The binder covers a surface of Clostridia thiamine diphosphokinase formed mainly by helices and their adjoining loops, where small nonpolar patches and exposed backbone lie among charged side chains. It is a helical minibinder of 89 residues. All structures and binding effects described here are computed predictions, not measurements.

Target sequence: MSEKKCVIIAGGSLNDVEFHKEIVAEADFLICADGGARHAKRMGILPDLVVGDFDTLTELELEELRVAGVKTEQYPREKDFTDTHLALLKAMEMGYTQVDLLGCLGGRFDHAYANVILLALPQARHAKIRILDETQEIMLVSRSMVLEGERGSQVSLLPLSEVVKGIRTEGLLYQVPGGTFTMGVPNGISNVFAENRVSIEIGEGLLLIIRLREEKI

Starting binder sequence: MEEEEFNSDVEVSDEELEEASKNPPGPGFLIILLLVLKHYNPKNPKAAERMAKLLIARQKARNAGDKEAEERYAKALRKAYREDFRARQ

Predicted starting complex, target first:
Amino acid sequence: MSEKKCVIIAGGSLNDVEFHKEIVAEADFLICADGGARHAKRMGILPDLVVGDFDTLTELELEELRVAGVKTEQYPREKDFTDTHLALLKAMEMGYTQVDLLGCLGGRFDHAYANVILLALPQARHAKIRILDETQEIMLVSRSMVLEGERGSQVSLLPLSEVVKGIRTEGLLYQVPGGTFTMGVPNGISNVFAENRVSIEIGEGLLLIIRLREEKI
Amino acid sequence: MEEEEFNSDVEVSDEELEEASKNPPGPGFLIILLLVLKHYNPKNPKAAERMAKLLIARQKARNAGDKEAEERYAKALRKAYREDFRARQ
């Protein structure tokens, strides 16, 4: 399987258009989840595929997509999956090994949290997936991860499973007490790169990594 | 999952497009074509002209039921938009 990059644009806030254009330009395939098609229009790029129930897009918007030759996959609202979830499953079906999720963090918290949960999707475990905007990058560690960055950069470690055990880190300013995080105790936030390279290993569980892109301590 | 079919690698020439884009569909289509060009190809007049011809040729092929030509022009259109977008980054 060749290395392939997919970008998915959801309908949440997307503020720094130029930042997102740079990410989208690297995509081998571009999927928009419903209202995310409006973001692609703002950037001046045609998506390869739009998925969703299309209740939010106007008839004119749908006709523009049709005239432009954009493929669409319509799903009824009664489906058990969000549009972003369906888009991610589609990228996995198509064999993409790298996925950047855009437009996933702004607006309603319930949608943002649901999108973070998607990082744990079993069908996506073979791919490198991140939620990204101009301010932050969100990823999941299931075994190990190496991060390159600059000293002073902020990074938070948060459990996405009931418990995360056997945590070992190098290059962070603060150590993980007892090598363990428990859901409900957010004592891994606001850690810092003490070196330019950080390694994180875990023995059990799912650990969220949230990097800040704009500010250093 | 349905595998993507490889269509012809033959480029759509300017000569073919000039002929295939003659007698565009009626004014309702032209309004939407202009909206599409406004939103997706804002700054390159030569690329915009080629994309407009591709949009017309694709629609005419669709109206005629020529699914092979329709898909061929759609692929050329997607390629043209992506290349123009990447060139601007």

Each mutant is compared with the parent sequence, meaning the best design up to that point. All swaps are in the binder.

## Mutant 1: R86Y

R86Y is predicted to impair binding severely. The arginine, on helix 5, hydrogen-bonds to the backbone of target A25 and A27, whereas the mutant cannot be placed reliably. Tyrosine probably cannot replace the several hydrogen-bond donors of arginine.

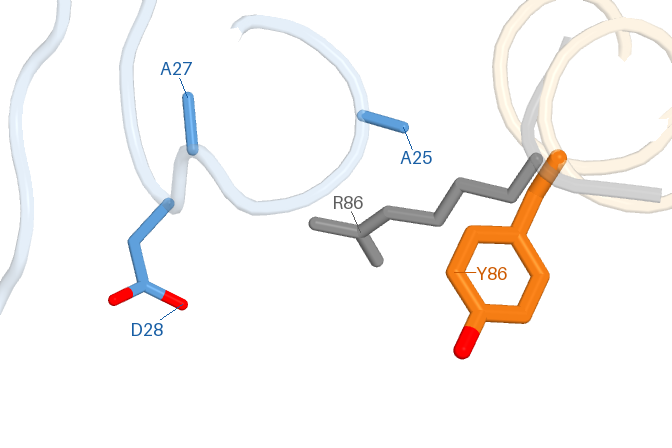
R86Y overlaid on the parent pose near target A25, A27 and D28, with the old side chain gray, the new one orange and target residues blue. Only one of the repeated predictions is pictured each time, with dashes for its possible hydrogen bonds; the text follows the consensus of the predictions, so the two can differ.

## Mutant 2: I32R and R82K

With I32R and R82K, predicted affinity decreases sharply, and no dependable complex emerges. Binder I32 normally rests against target E63, E64 and V67, while binder R82 bonds to the backbone of target A27 and forms a salt bridge with target D48. Lysine keeps the charge with fewer donors, but either swap could be responsible.

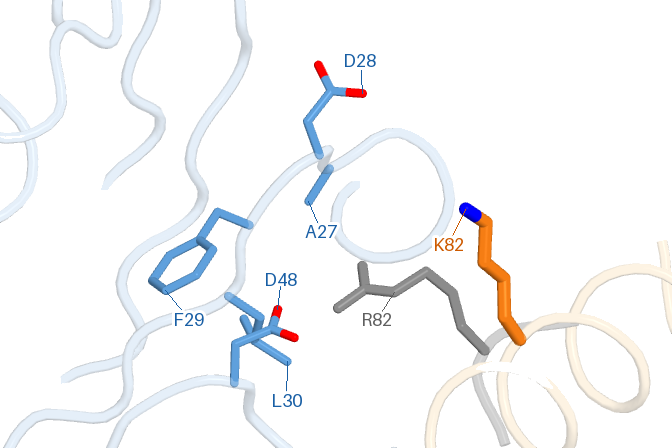
R82K overlaid on the parent pose near target A27, D28 and D48.

## Mutant 3: Q89R

Q89R leaves predicted binding about the same and is not kept. The terminal glutamine lies against target K21 and A25, whereas arginine finds no lasting partner, suggesting that this end residue contributes little.

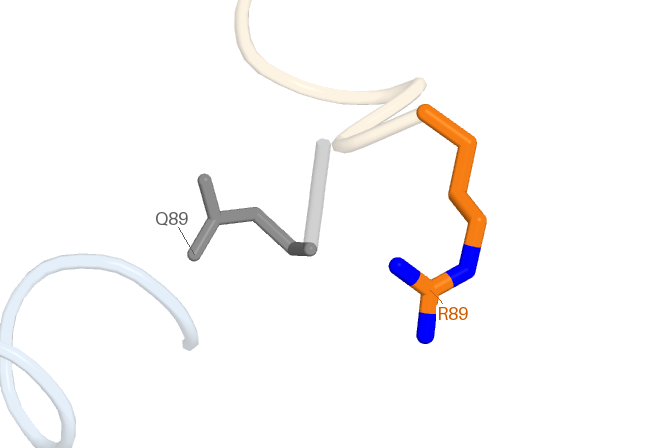
Q89R, with the parent binder overlaid on the mutant pose.

## Mutant 4: E3A and R58L

The E3A and R58L mutant is predicted to bind more tightly and becomes the parent sequence. Alanine meets target Y96, where glutamate had no stable contact. Leucine gives up arginine's bonds to the backbone of target R66 and V67 and only grazes the surface, but binder R62 and R78 now bond to the backbone of target R66 and G69, respectively. The gain may reflect either swap or both.

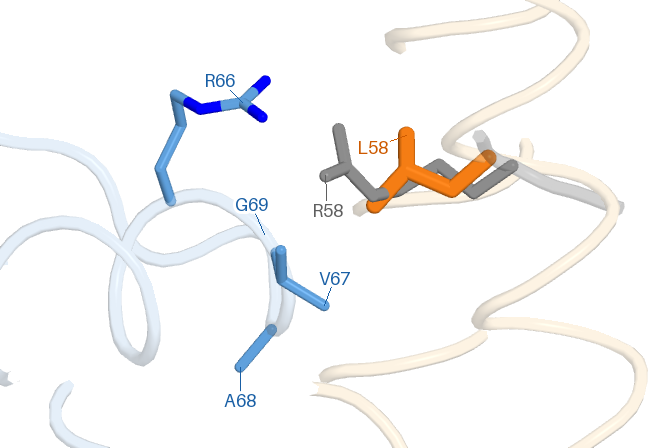
R58L beside target R66, V67, A68 and G69.

## Mutant 5: F29G and R78K

For F29G with R78K, the predicted effect is negative. Glycine removes the ring that covered target V67, and binder L55 also loses that valine. Lysine trades a bond to the backbone of target G69 for a salt bridge with target D48, which apparently does not make up for the losses.

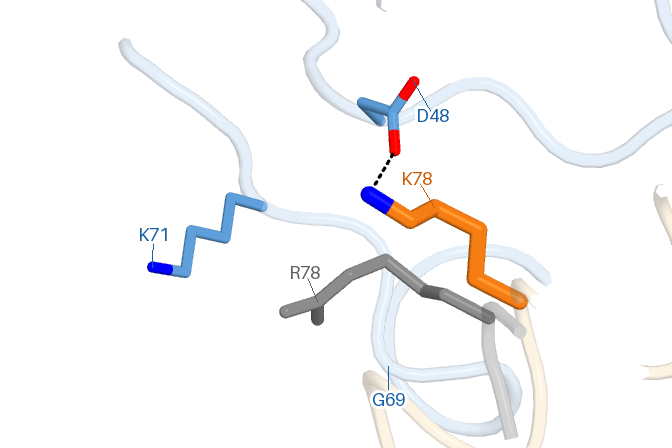
R78K near target D48, G69 and K71.

## Mutant 6: L58I

L58I has an essentially neutral predicted effect, so leucine stays. Both isomers merely brush target V67 and A68, which may explain the tolerance. Contacts gained and lost elsewhere seem to cancel.

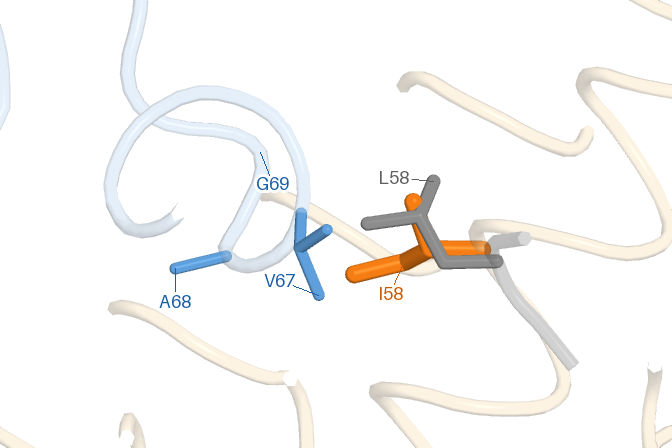
L58I beside target V67, A68 and G69.

## Mutant 7: L55K and L58F

Together, L55K and L58F are predicted to destabilize the complex greatly, leaving its geometry uncertain. Binder L55 had contacted target V67, with binder L58 at the edge of the same patch. A charge on this nonpolar surface, or a ring crowding it, could account for the result.

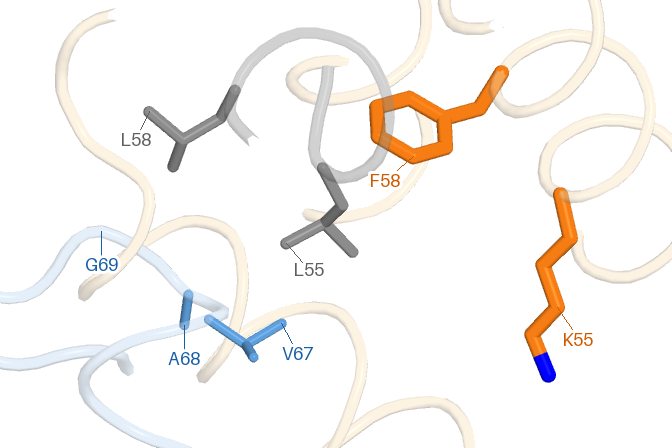
L55K and L58F overlaid on the parent pose near target V67, A68 and G69.

## Mutant 8: I32R and F85Y

The mutant carrying I32R and F85Y is predicted to bind more weakly. Arginine keeps target V67 but loses E63 and E64, despite their opposite charge. Binder F85 sat among target K21, V24, A25, M43, G44 and I45, of which tyrosine retains only A25, G44 and I45. Its hydroxyl may fit this largely nonpolar hollow poorly, though the two swaps cannot be separated.

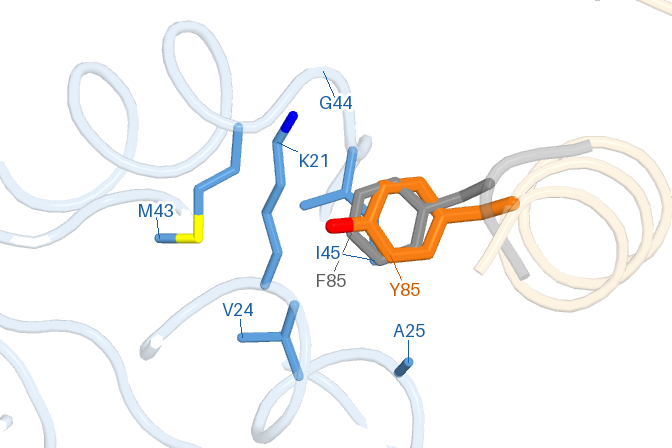
F85Y among target K21, V24, A25, M43, G44 and I45.

## Mutant 9: A3Y

Predicted affinity is little changed by A3Y, which is not carried forward. Tyrosine keeps alanine's contact with target Y96 and also reaches target K4 and M94. The contacts do not explain why this wider coverage brings no benefit.

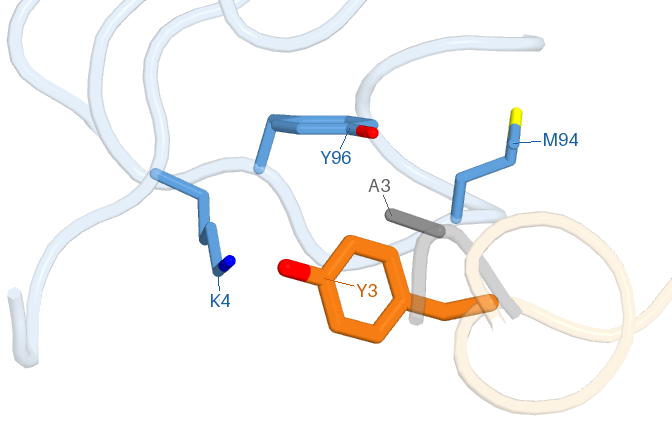
A3Y near target K4, M94 and Y96.

## Mutant 10: F6K and F85Q

F6K plus F85Q is predicted to impair binding greatly, with no credible bound arrangement. Binder F6 had lain against target F29, D48 and K71, and binder F85 had filled the hollow by target V24 and I45. Making both polar probably removes two nonpolar anchors at once.

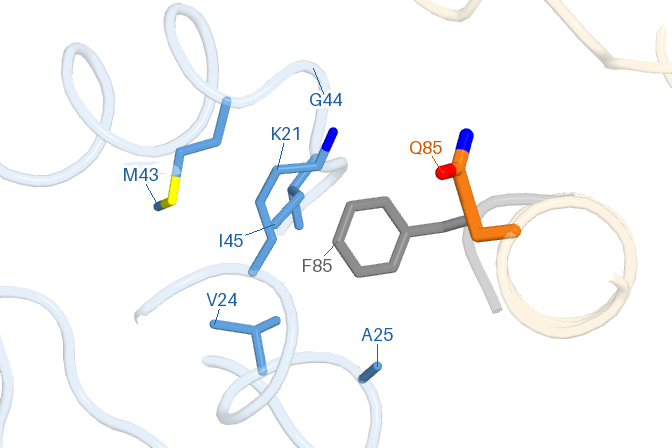
F85Q near target K21, V24, A25 and I45.

## Mutant 11: F29D and R62E

The predicted effect of F29D and R62E is strongly negative, and the binder's placement becomes unreliable. Aspartate puts a charge where a ring met target V67. Glutamate might seem a better partner than arginine for target R66, but its side chain cannot donate the hydrogen bond that binder R62 made to that residue's backbone. Either loss may matter.

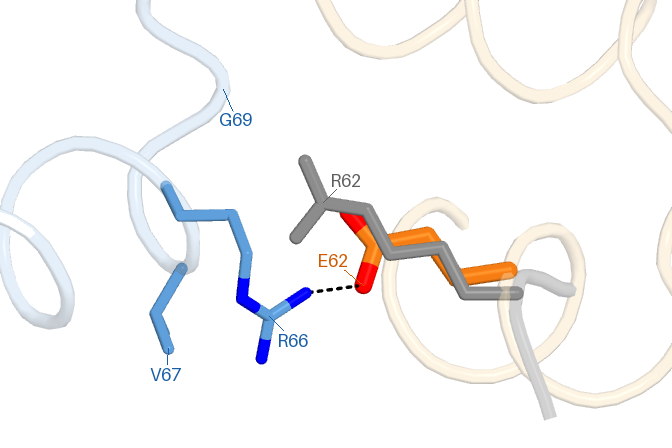
R62E near target R66, V67 and G69.

## Mutant 12: Y40F

Y40F is predicted to bind about as tightly as the parent sequence, which is retained. The ring still covers target G44, I45 and L46 but no longer reaches K41, so the hydroxyl appears dispensable.

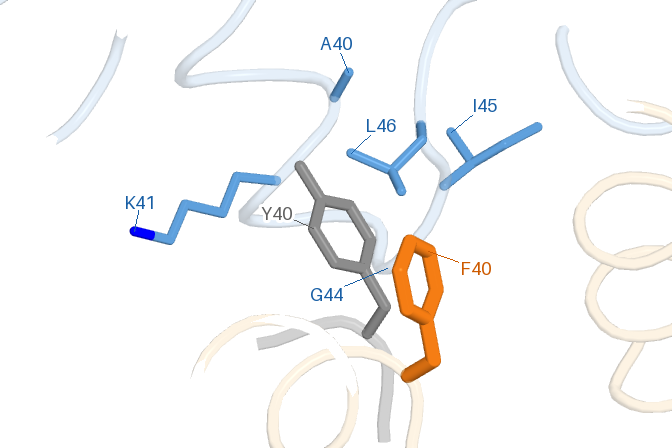
Y40F beside target K41, G44, I45 and L46.

## Mutant 13: R78E and R88T

After R78E and R88T, predicted affinity decreases steeply, and no trustworthy pose remains. The arginines had bonded to the backbone of target G69 and G44, respectively. Glutamate cannot donate such a bond and may repel target D48, while threonine is probably too short to reach.

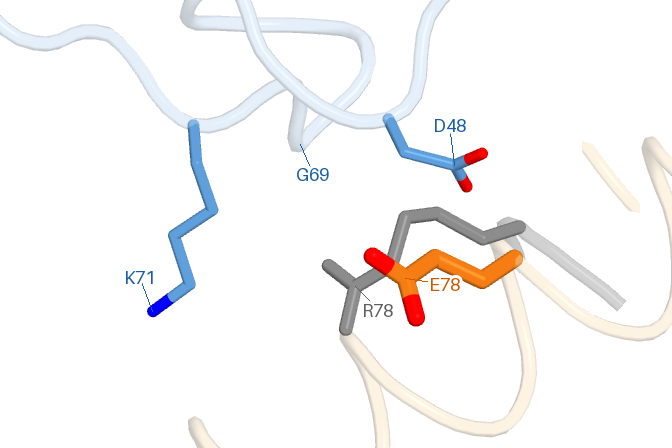
R78E overlaid on the parent pose near target D48, G69 and K71.

## Mutant 14: E2T and Y81F

E2T and Y81F are predicted to improve binding greatly, and both enter the parent sequence. Their own contacts hardly change: threonine skims target M94 as glutamate did, and the ring stays on target L46. Near the N terminus, however, binder M1 reaches target K71, binder F6 meets target M94, and binder A3 forms a backbone-to-backbone hydrogen bond with that methionine. A better-seated terminus, a more nonpolar ring, or both may outweigh the lost bond between binder R78 and target G69.

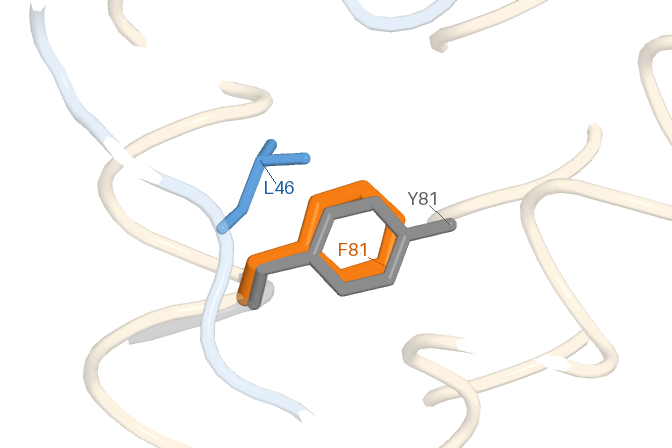
Y81F against target L46.

## Mutant 15: K67P and F85I

Combining K67P with F85I is predicted to destabilize the complex. Isoleucine keeps target A25 and I45 but loses the ring's contacts with K21, V24 and G44. Binder position 67 has no lasting target contact before or after, although proline could disturb helix 5.

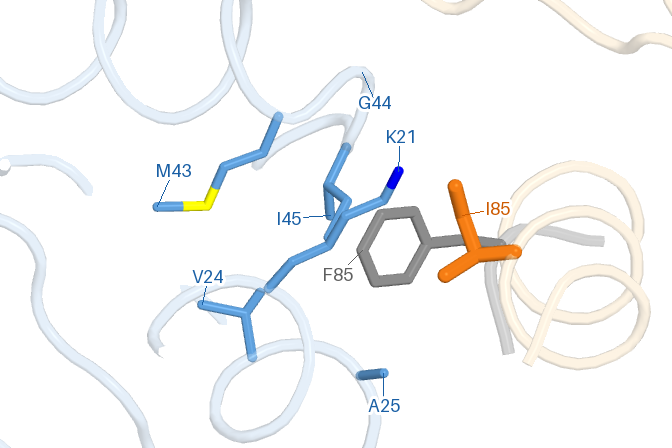
F85I among target K21, V24, A25, G44 and I45.

## Mutant 16: T2M and R86F

With T2M and R86F, the binder is predicted to bind far more weakly. Phenylalanine still touches target A25 but forfeits the backbone bonds to A25 and A27. Methionine finds no steady partner, and binder A3 loses target M94 and Y96. The result agrees with R86Y, though both ends of the binder may contribute here.

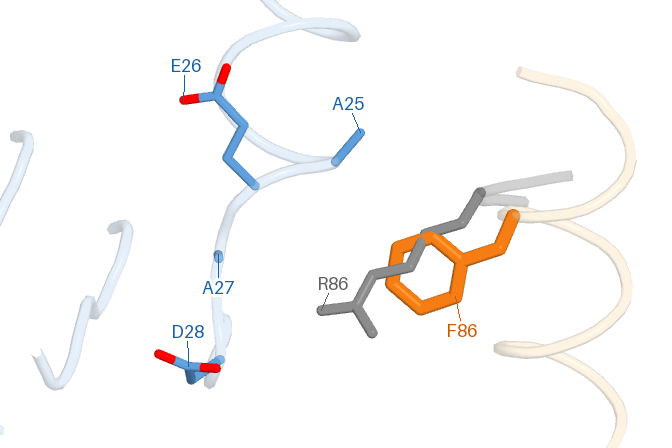
R86F near target A25, E26, A27 and D28.

## Mutant 17: L55M

L55M is predicted to stabilize the complex and joins the parent sequence. Leucine reached only target V67, whereas methionine spans V67 and A68, and binder R78 regains its bond to the backbone of target G69. The longer, flexible side chain probably follows this nonpolar patch more closely.

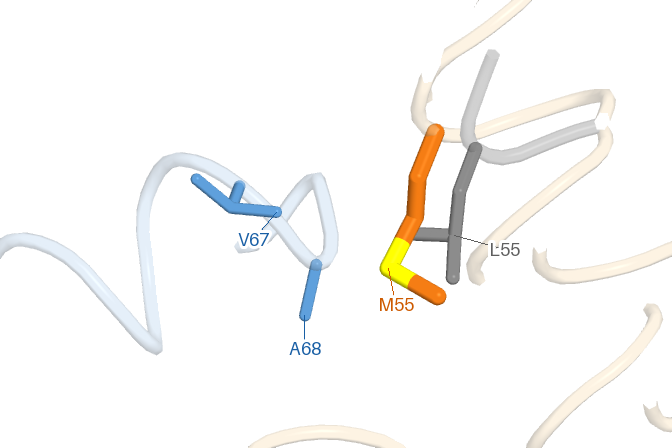
L55M against target V67 and A68.

## Mutant 18: H39F and F85M

For H39F with F85M, predicted affinity decreases. Phenylalanine at binder position 39 touches target K41 and E64 but lacks histidine's hydrogen bond to E64. Methionine at position 85, like isoleucine, reaches only target A25 and I45. Either deficit could be the cause.

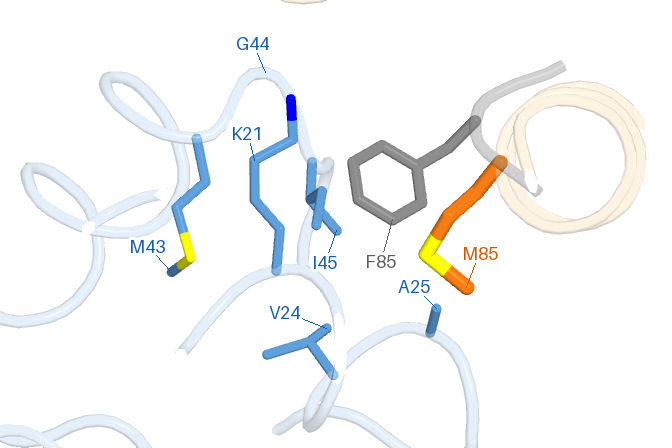
F85M among target K21, V24, A25, G44 and I45.

## The final design and the target's preferences

Mutant 17 is the best design overall. It carries E2T, E3A, L55M, R58L and Y81F and is predicted to bind far more tightly than the starting binder, with a confidently modelled interface.

Final binder sequence: MTAEEFNSDVEVSDEELEEASKNPPGPGFLIILLLVLKHYNPKNPKAAERMAKLMIALQKARNAGDKEAEERYAKALRKAFREDFRARQ

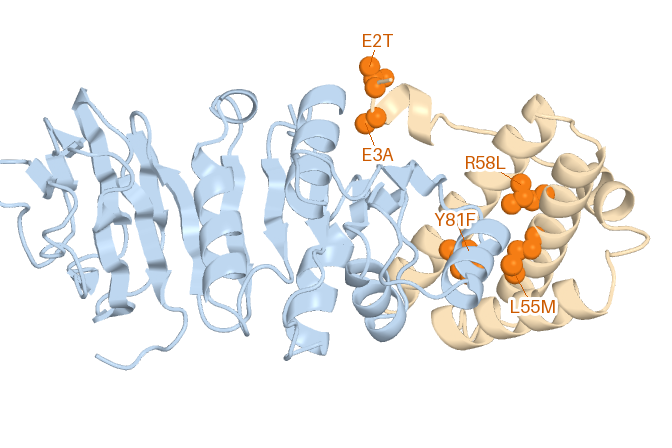
The final complex, with the target pale blue, the binder pale orange and side chains that differ from the start shown as orange spheres.

The predictions favor nonpolar side chains on several target patches. Binder F85 fills the hollow around target V24, A25 and I45, and rings at binder positions 40 and 81 cover target L46. Binder F29, I32, V36 and M55 surround target V67 and A68, with methionine preferred to leucine at position 55. At the N terminus, the favored design has uncharged residues at positions 2 and 3 and phenylalanine at 6, near target M94 and Y96.

Around these patches, the predictions favor hydrogen-bond donors. Arginines at binder positions 62, 78, 82 and 86 reach target backbone, binder R82 also pairs with target D48, and binder H39 bonds to target E64. The case for R86 is the clearest, since the others change only in double mutants.

The predictions argue against rings at binder position 86, acidic residues in place of the interface arginines, and charges on the nonpolar patches. Every mutant replacing F85 also fares worse, though always alongside a second swap. Extra bulk at position 3, isoleucine at 58, phenylalanine at 40 and arginine at 89 bring no clear predicted gain.